Reshaping a nanobody against a winged helix-turn-helix regulator

The target is a bacterial winged helix-turn-helix transcriptional regulator: MKTRENNTPALTREALESAAHCLRTLAHPIRLQIVALLLSDELTVGDLASACQVTPAAASTHLGLMKDRGILRAERRGREVYYLVDETAVSGIIDCLRNRFGQK

The binder starts as this nanobody, numbered sequentially along its chain: QVQLVESGGGLVQPGGSLRLSCAASGFTSNLILMAWFRQAPGKEREGVSWLSLDFDFATYVDSVKDRFTISRHNANNTVYLQMNMLKPEDTAIYYCAAIAPGTIYRRNEGFDYWGQGTQVTVSS

Modelled complex:
Amino acid sequence: MKTRENNTPALTREALESAAHCLRTLAHPIRLQIVALLLSDELTVGDLASACQVTPAAASTHLGLMKDRGILRAERRGREVYYLVDETAVSGIIDCLRNRFGQK
Amino acid sequence: QVQLVESGGGLVQPGGSLRLSCAASGFTSNLILMAWFRQAPGKEREGVSWLSLDFDFATYVDSVKDRFTISRHNANNTVYLQMNMLKPEDTAIYYCAAIAPGTIYRRNEGFDYWGQGTQVTVSS
């Protein structure tokens, strides 16, 4: 086992509390699907609702929650609002889930 | 490494159809989005269609909506672009592109892999 060097980030108590907050926010199948889609494409609320097979109102609720919790940010482009992934750790989380639970 | 190879281009009359294919080789499991781009003579390359590989969710630029369909064959790592009701304006070199995990992606930029292109010519 390789010993930890000083360039390896530590999982301090503060880091663990932040990680738990992020994971609680992502702990929903629809929110996981939304972030997975947004990591690879720029989609409107309508696109996300269609892809997730939910109403636009339900999609907006999930998006707003994730925006309020710092996972996503919103950008207005003309008359449309686009949501973008703002939390960089999400990419690694989704990749881990894809590798563990993904089906071919 | 990953290679993308397009095929299916050619000469077709207005109103006709073509089906483009993009075969991905070199790895099978880490691509998350595949897309088609096109470049007409003297113009910048533009996105045409995008397919999420996790969810089989397709989107299209407005000018091809209802005429083009992107799809894939799960067994062969092949993505298709069915092009119907072709117009002279659709004449271009068509490129397949793909994204792997790990970066922030934009609809028209940040693609990791590109094919060499296939020519589509719609005679006027």
């Amino acid at each position: 086992m390789k010993t930890r060097e000083n360039n390896t980030p530590a999982l301090t108590r503060e880091a663990l509390e932040s990680a738990a907050h992020c994971l609680r926010t992502l702990a929903h199948p629809i929110r996981l699907q939304i972030v997975a889609l947004l990591l690879s494409d720029e989609l409107t609320v309508g696109d996300l609702a269609s892809a997730c097979q939910v109403t636009p109102a339900a999609a907006s609720t999930h998006l707003g929650l994730m925006k309020d919790r710092g996972i996503l940010r919103a950008e207005r482009r003309g008359r449309e609002v686009y949501y973008l992934v703002d939390e960089t750790a999400v990419s690694g989380i989704i990749d881990c889930l894809r590798n563990r639970f993904g089906q071919k | 490494q990953v290679q993308l190879v397009e095929s299916g281009g050619g000469l077709v009359q207005p109103g006709g159809s073509l089906r483009l294919s993009c075969a991905a080789s070199g790895f099978t499991s880490n691509l998350i989005l595949m897309a088609w781009f096109r470049q007409a003579p003297g113009k910048e390359r533009e996105g045409v269609s995008w397919l999420s590989l996790d969810f089989d969710f397709a989107t299209y630029v407005d000018s091809v909506k209802d005429r083009f369909t992107i799809s894939r064959h799960n067994a062969n790592n092949t993505v298709y672009l069915q092009m119907n009701m072709l117009k002279p304006e659709d004449t271009a070199i068509y490129y397949c592109a793909a994204i792997a995990p790990g970066t922030i992606y934009r609809r028209n930029e940040g693609f990791d892999y590109w094919g060499q292109g296939t020519q589509v010519t719609v005679s006027s």

The site spans a target helix carrying Gln33, Leu37 and Ser40, a loop with Asp41 and Glu42, nearby strands, and helical residues such as Asp47, Ser91 and Arg98. All structures and binding outcomes here come from computation, not measurement.

Is the G102A variant a stronger binder? No, it is predicted to be far weaker. Gly102, in the binder's CDR3, only grazes the target's Ser91, yet adding a methyl group leaves no reliable pose. The loop may need glycine's small size or backbone freedom.

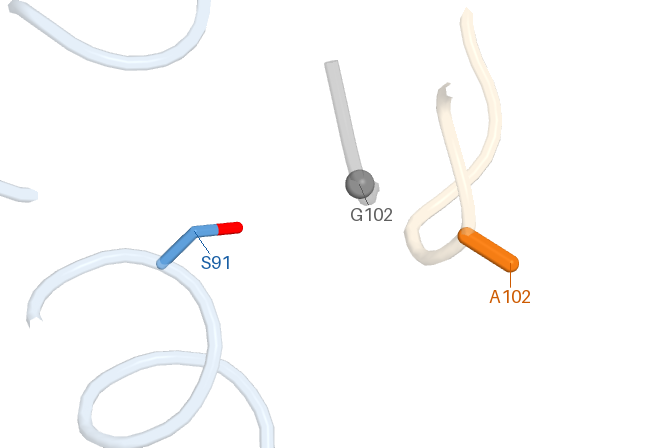
G102A laid onto the earlier pose near Ser91, with the old side chain gray, the new one orange and target residues blue. These views use one predicted model apiece and draw its polar contacts as dashes; the text follows the consensus of the predictions, so the two can differ.

Suppose D54Q were introduced: what would happen to binding? It would probably weaken sharply. Asp54 in CDR2 forms a salt bridge with the target's Arg98. Neutral glutamine cannot supply that charge pairing, which may be why the model finds no convincing placement.

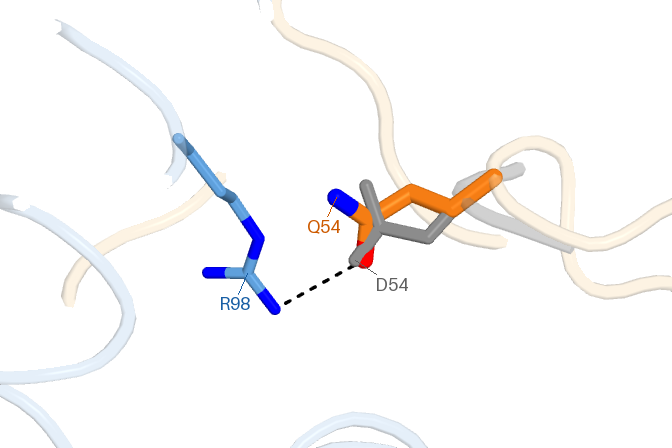
D54Q with the target's Arg98.

Does the binder attach better after G102L? No, it is predicted to attach far less well. The light touch on the target's Ser91 gives way to an uncertain pose, as with alanine, suggesting little tolerance for a side chain here.

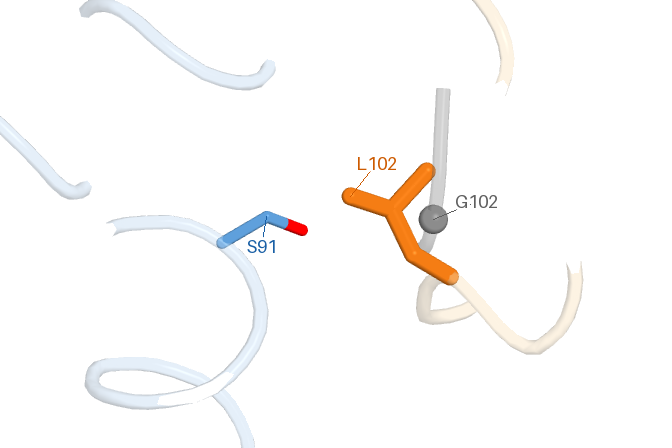
G102L laid onto the earlier pose, beside the target's Ser91.

True or false: with I32G and F55I, the binder no longer binds as well. True, by a wide predicted margin. Ile32 in CDR1 rests against the target's Ser40 and Arg98, while Phe55 in CDR2 covers its Gln33, Ala36 and Leu37. Both substitutions remove nonpolar surface and no dependable pose remains, but their effects cannot be separated.

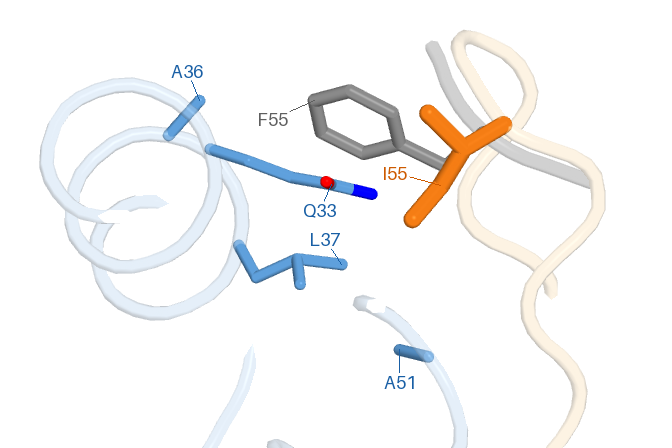
F55I laid onto the earlier pose, with the target's Gln33, Ala36, Leu37 and Ala51.

Is P101A a stronger binder? No, it is modelled as much weaker. Pro101 in CDR3 lies against the target's Asp95, and with alanine the binder has no clear placement. Proline's ring restricts the backbone, so it may hold the loop in shape.

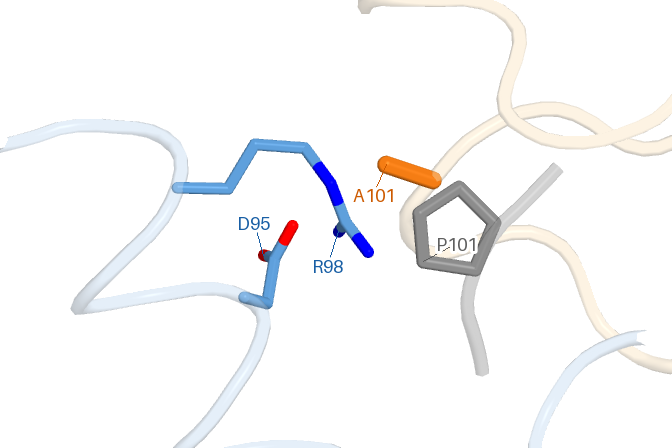
P101A laid onto the earlier pose, near the target's Asp95 and Arg98.

What would F55M and I99D do together? Binding would probably fall steeply, with no trustworthy pose. Methionine replaces the flat ring on the target's Gln33, Ala36 and Leu37, while aspartate puts a negative charge where CDR3's Ile99 brushes the target's Ser40. Either could be responsible.

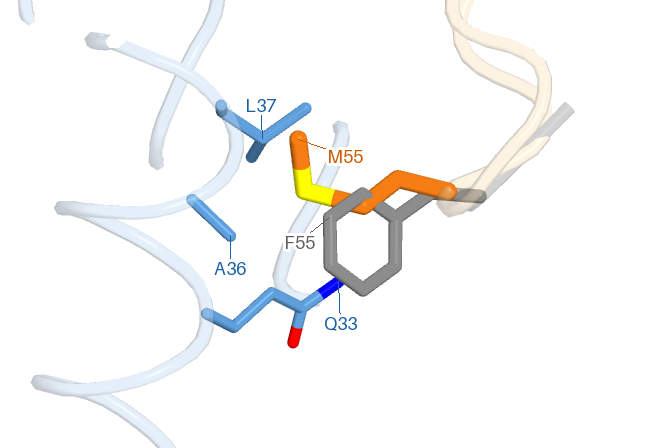
F55M laid onto the earlier pose, with the target's Gln33, Ala36 and Leu37.

Does R106D help the binder attach? No, predicted attachment is far poorer, and the pose becomes uncertain. Arg106 in CDR3 forms a salt bridge with the target's Glu42, despite lying near its positive Arg73 and Arg77. Aspartate might suit those arginines, but it gives up the bridge and probably repels Glu42.

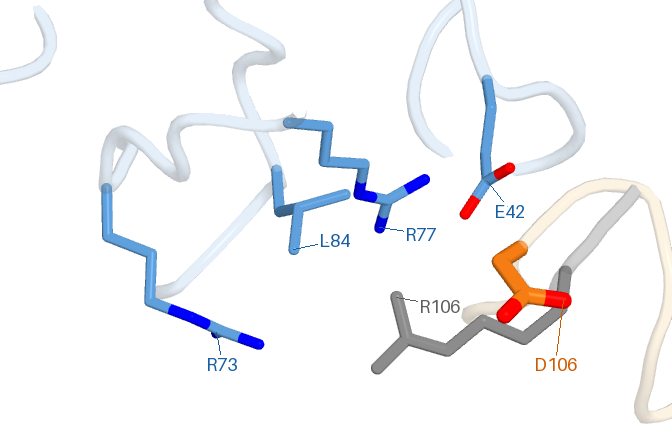
R106D with the target's Glu42, Arg73, Arg77 and Leu84.

True or false: T103R costs the binder some of its grip. False; it is predicted to bind better, and becomes the best design so far. Thr103 in CDR3 skims the target's Leu39, and the longer arginine also just reaches its Ser91. The binder's Arg106 no longer sits close to the target's Arg77, which may ease repulsion, though these small shifts explain little.

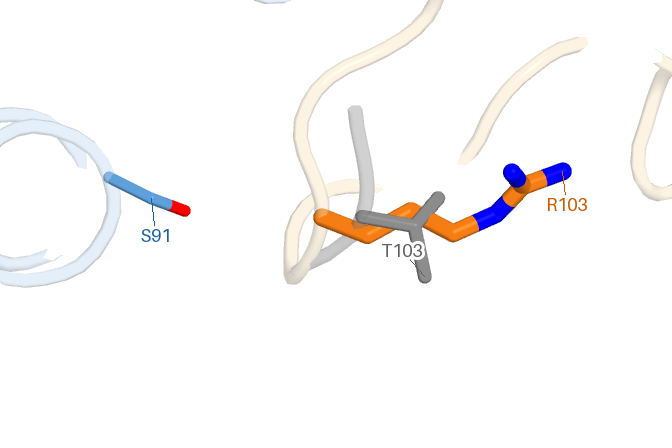
T103R with the target's Ser91.

Is R106K, added to this design, a stronger binder? No, it is computed to be weaker. Arg106 here lies against the target's Glu42 and Leu84 and hydrogen-bonds to the backbone of its Val85. Lysine keeps the charge but holds no lasting contact, so arginine's reach and broad hydrogen-bonding tip seem to matter too.

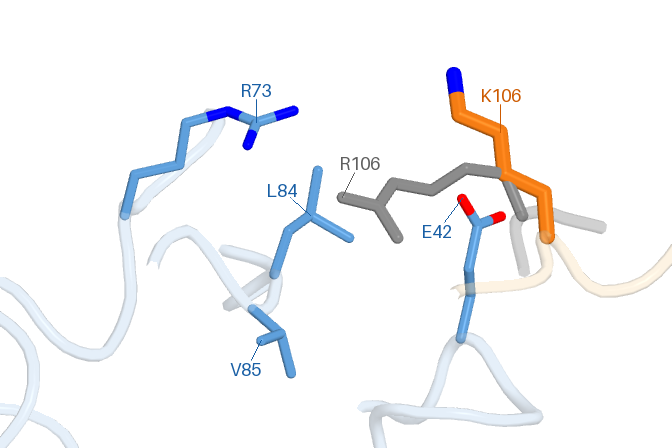
R106K with the target's Glu42, Arg73, Leu84 and Val85.

Suppose L33Q and I99K were introduced: how would binding respond? It would likely improve, and both are carried forward. In CDR1, Leu33's packing on the target's Ser40 becomes a light glutamine touch on Ser40 and Asp41. Lys99 keeps isoleucine's packing on Ser40 and adds a hydrogen bond to its backbone.

The neighbors shift too. The binder's Phe57, Gly102 and Ile104 gain contacts with the target's Leu37, Ser91 and Thr88 respectively, while its Ile32 and Tyr105 ease off Ser40 and its Arg107 stops packing on Glu42. The new bond plausibly helps, but neither substitution can take the credit alone.

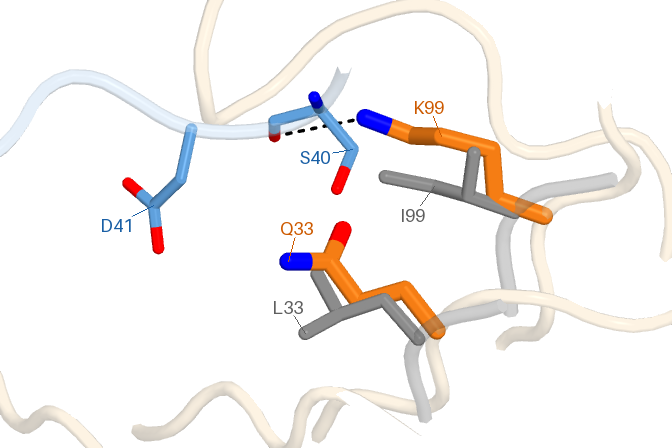
L33Q and I99K with the target's Ser40 and Asp41.

Does the binder attach better after P101Y? No, the prediction is that it attaches less well. Tyrosine presses on the target's Asp95 and Arg98, which proline now only brushes, but the binder's Arg107 loses its hydrogen bond to the target's Glu42 backbone. As with alanine, losing proline's constraint may unsettle the loop.

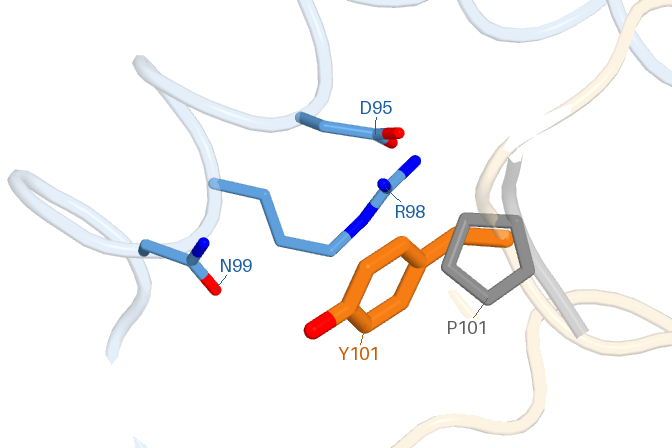
P101Y with the target's Asp95, Arg98 and Asn99.

True or false: I32V weakens binding. False; predicted binding is about the same, and Ile32 stays. By now it only grazes the target's Ser40 and Arg98, and the shorter valine still reaches Arg98, so little appears to be lost.

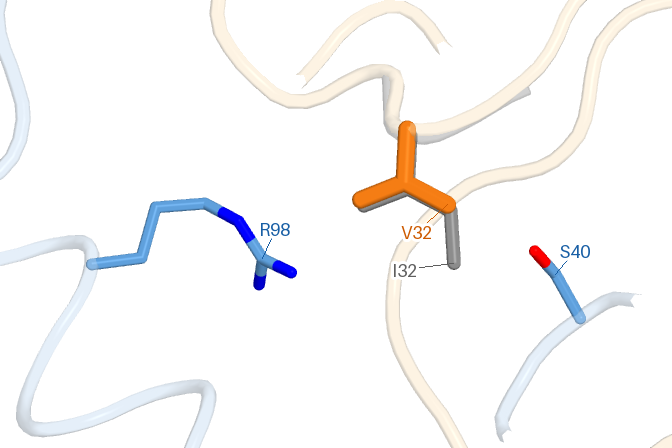
I32V with the target's Ser40 and Arg98.

Is I104R a stronger binder? No, it is expected to bind about as well, and is not kept. Ile104 in CDR3 nestles against the target's Leu39, Val85 and Thr88, whereas arginine just touches Leu39 and Ser40, and the binder's Phe57 slips off the target's Leu37. Gains nearby may compensate: the binder's Arg103 hydrogen-bonds to the target's Val85 backbone, and its Tyr105 meets the target's Leu84.

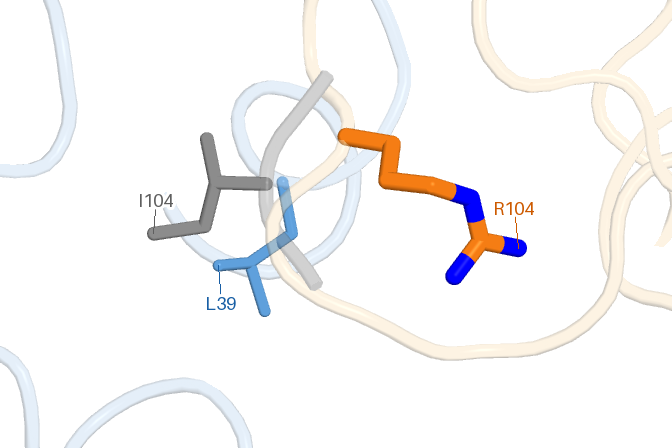
I104R near the target's Leu39, with the old binder laid onto the new pose.

What would S52F do to binding? It would probably weaken it greatly. Ser52 in CDR2 hardly meets the target's Leu37, while phenylalanine presses into Leu37, Ser40, Asp41 and Leu43. Despite further gains at binder positions 33 and 101, CDR3 loses Ile104's packing and the hydrogen bonds from Tyr105 and Arg107 to the target backbone. The ring may be wedging that loop away.

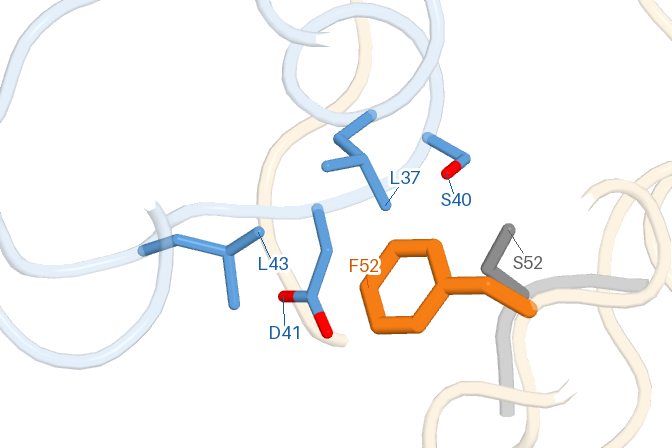
S52F with the target's Leu37, Ser40, Asp41 and Leu43.

Does F57M make the binder attach better? No, modelled attachment is far worse. Phe57 in CDR2 spreads across the target's Leu37, Leu43, Asp47, Ser50 and Ala51, and methionine keeps all but Ser50. That alone hardly explains the drop; a rigid, flat ring may fill this patch better than a flexible chain.

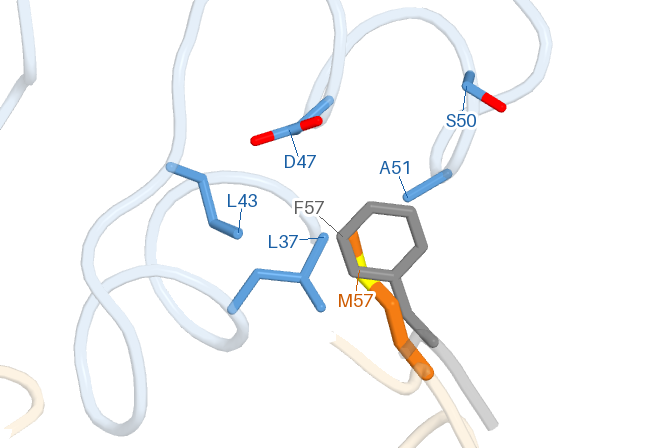
F57M with the target's Leu37, Leu43, Asp47, Ser50 and Ala51.

True or false: with Y105R, the binder no longer binds as well. False; predicted binding improves, making this the best design so far. Tyr105 in CDR3 pairs backbone to backbone with the target's Leu39. Arginine keeps that hydrogen bond and adds another to the backbone of Asp41, although the binder's Gly102 loses its bond to the target's Ser91. The loop probably seats better, and positive charge may suit the acidic surroundings.

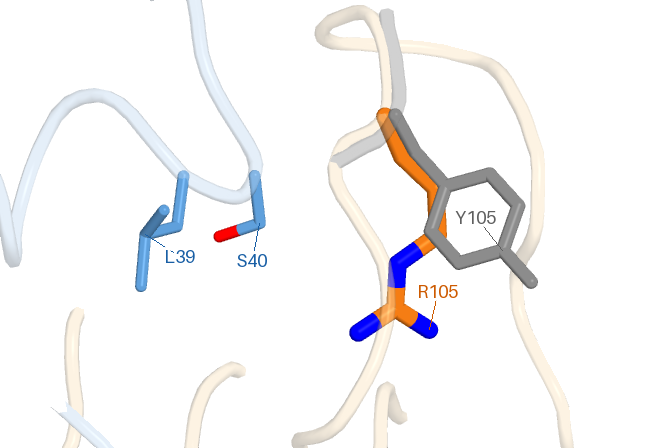
Y105R with the target's Leu39 and Ser40.

Is F55Q a stronger binder? No, it is predicted to be far weaker. Glutamine hydrogen-bonds to the side chain and backbone of the target's Gln33 and still meets Leu37, but loses phenylalanine's hold on Ala36. The binder's Ile104 also comes off the target's Ser91, while binder positions 33, 54 and 101 gain packing. Polar bonds seem a poor substitute for the ring, consistent with the earlier paired substitutions here.

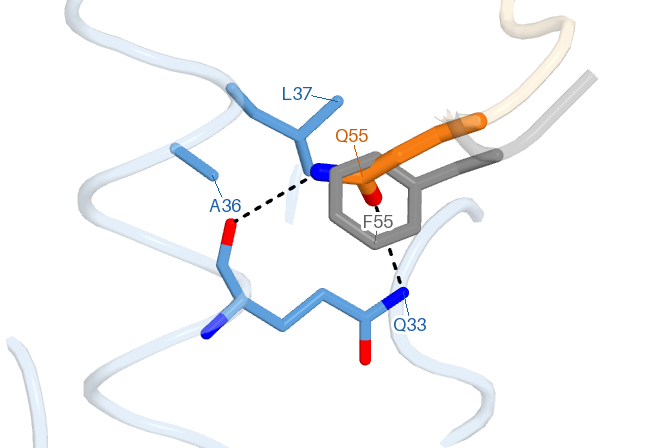
F55Q with the target's Gln33, Ala36 and Leu37.

Suppose P101L were introduced: what then? Binding would probably weaken. Like tyrosine, leucine turns proline's faint touch on the target's Asp95 and Arg98 into real packing. Since small, aromatic and branched replacements all lose ground, proline's value likely lies in shaping the backbone.

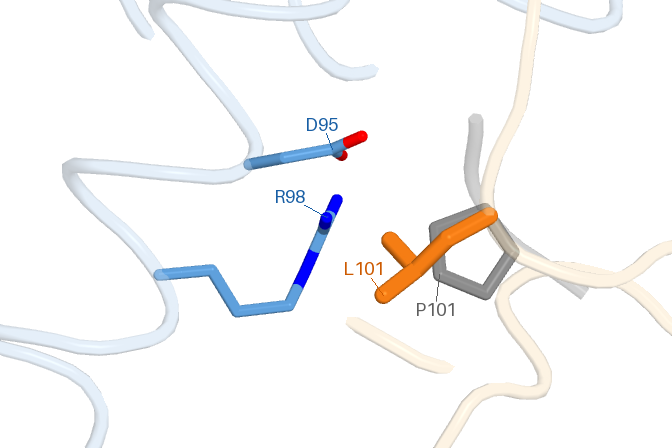
P101L with the target's Asp95 and Arg98.

Does the binder attach better after N30S? No, it is expected to attach about as before, so Asn30 stays. Neither residue at this CDR1 position keeps steady contact with the target. A new hydrogen bond from the binder's Gln33 to the target's Asp41 brings no clear benefit.

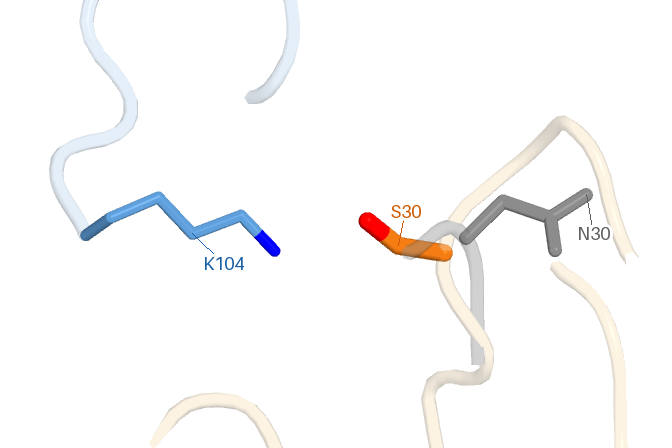
N30S with the target's Lys104.

The best design overall carries L33Q, I99K, T103R and Y105R. It has a confidently modelled interface and is predicted to bind far better than the starting nanobody: QVQLVESGGGLVQPGGSLRLSCAASGFTSNLIQMAWFRQAPGKEREGVSWLSLDFDFATYVDSVKDRFTISRHNANNTVYLQMNMLKPEDTAIYYCAAKAPGRIRRRNEGFDYWGQGTQVTVSS

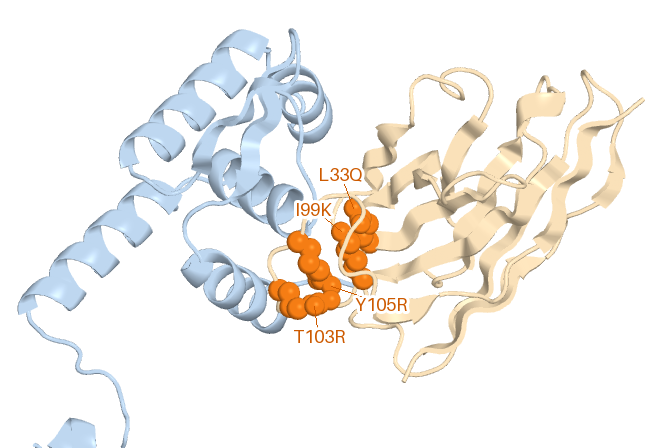
The final complex, with the target pale blue, the binder pale orange and side chains that differ from the start as orange spheres.

So what does this target want? In CDR2, the predictions favor aromatic rings at 55 and 57, covering the target surface around Ala36, Leu37 and Leu43, with a negative Asp54 facing the target's Arg98.

In CDR3, they favor long, positive side chains and hydrogen bonds to the target backbone. Lys99, introduced alongside the binder's Gln33, bonds to the target's Ser40, and Arg105 pairs its backbone with the target's Leu39 and Asp41. Arg106 forms salt bridges with the target's Glu42 and Glu75, despite nearby like charges, and Arg107 forms one with its Asp41. Arginine is also preferred at 103. Ile104 supplies nonpolar packing, though arginine is tolerated there.

The predictions argue against replacing Pro101, Gly102 or either CDR2 ring, adding bulk at 52, removing the charge at 54, or trading Arg106 even for lysine. Extra contacts alone are a poor guide, since they can come at the expense of the shape that seems to keep CDR3 against the target.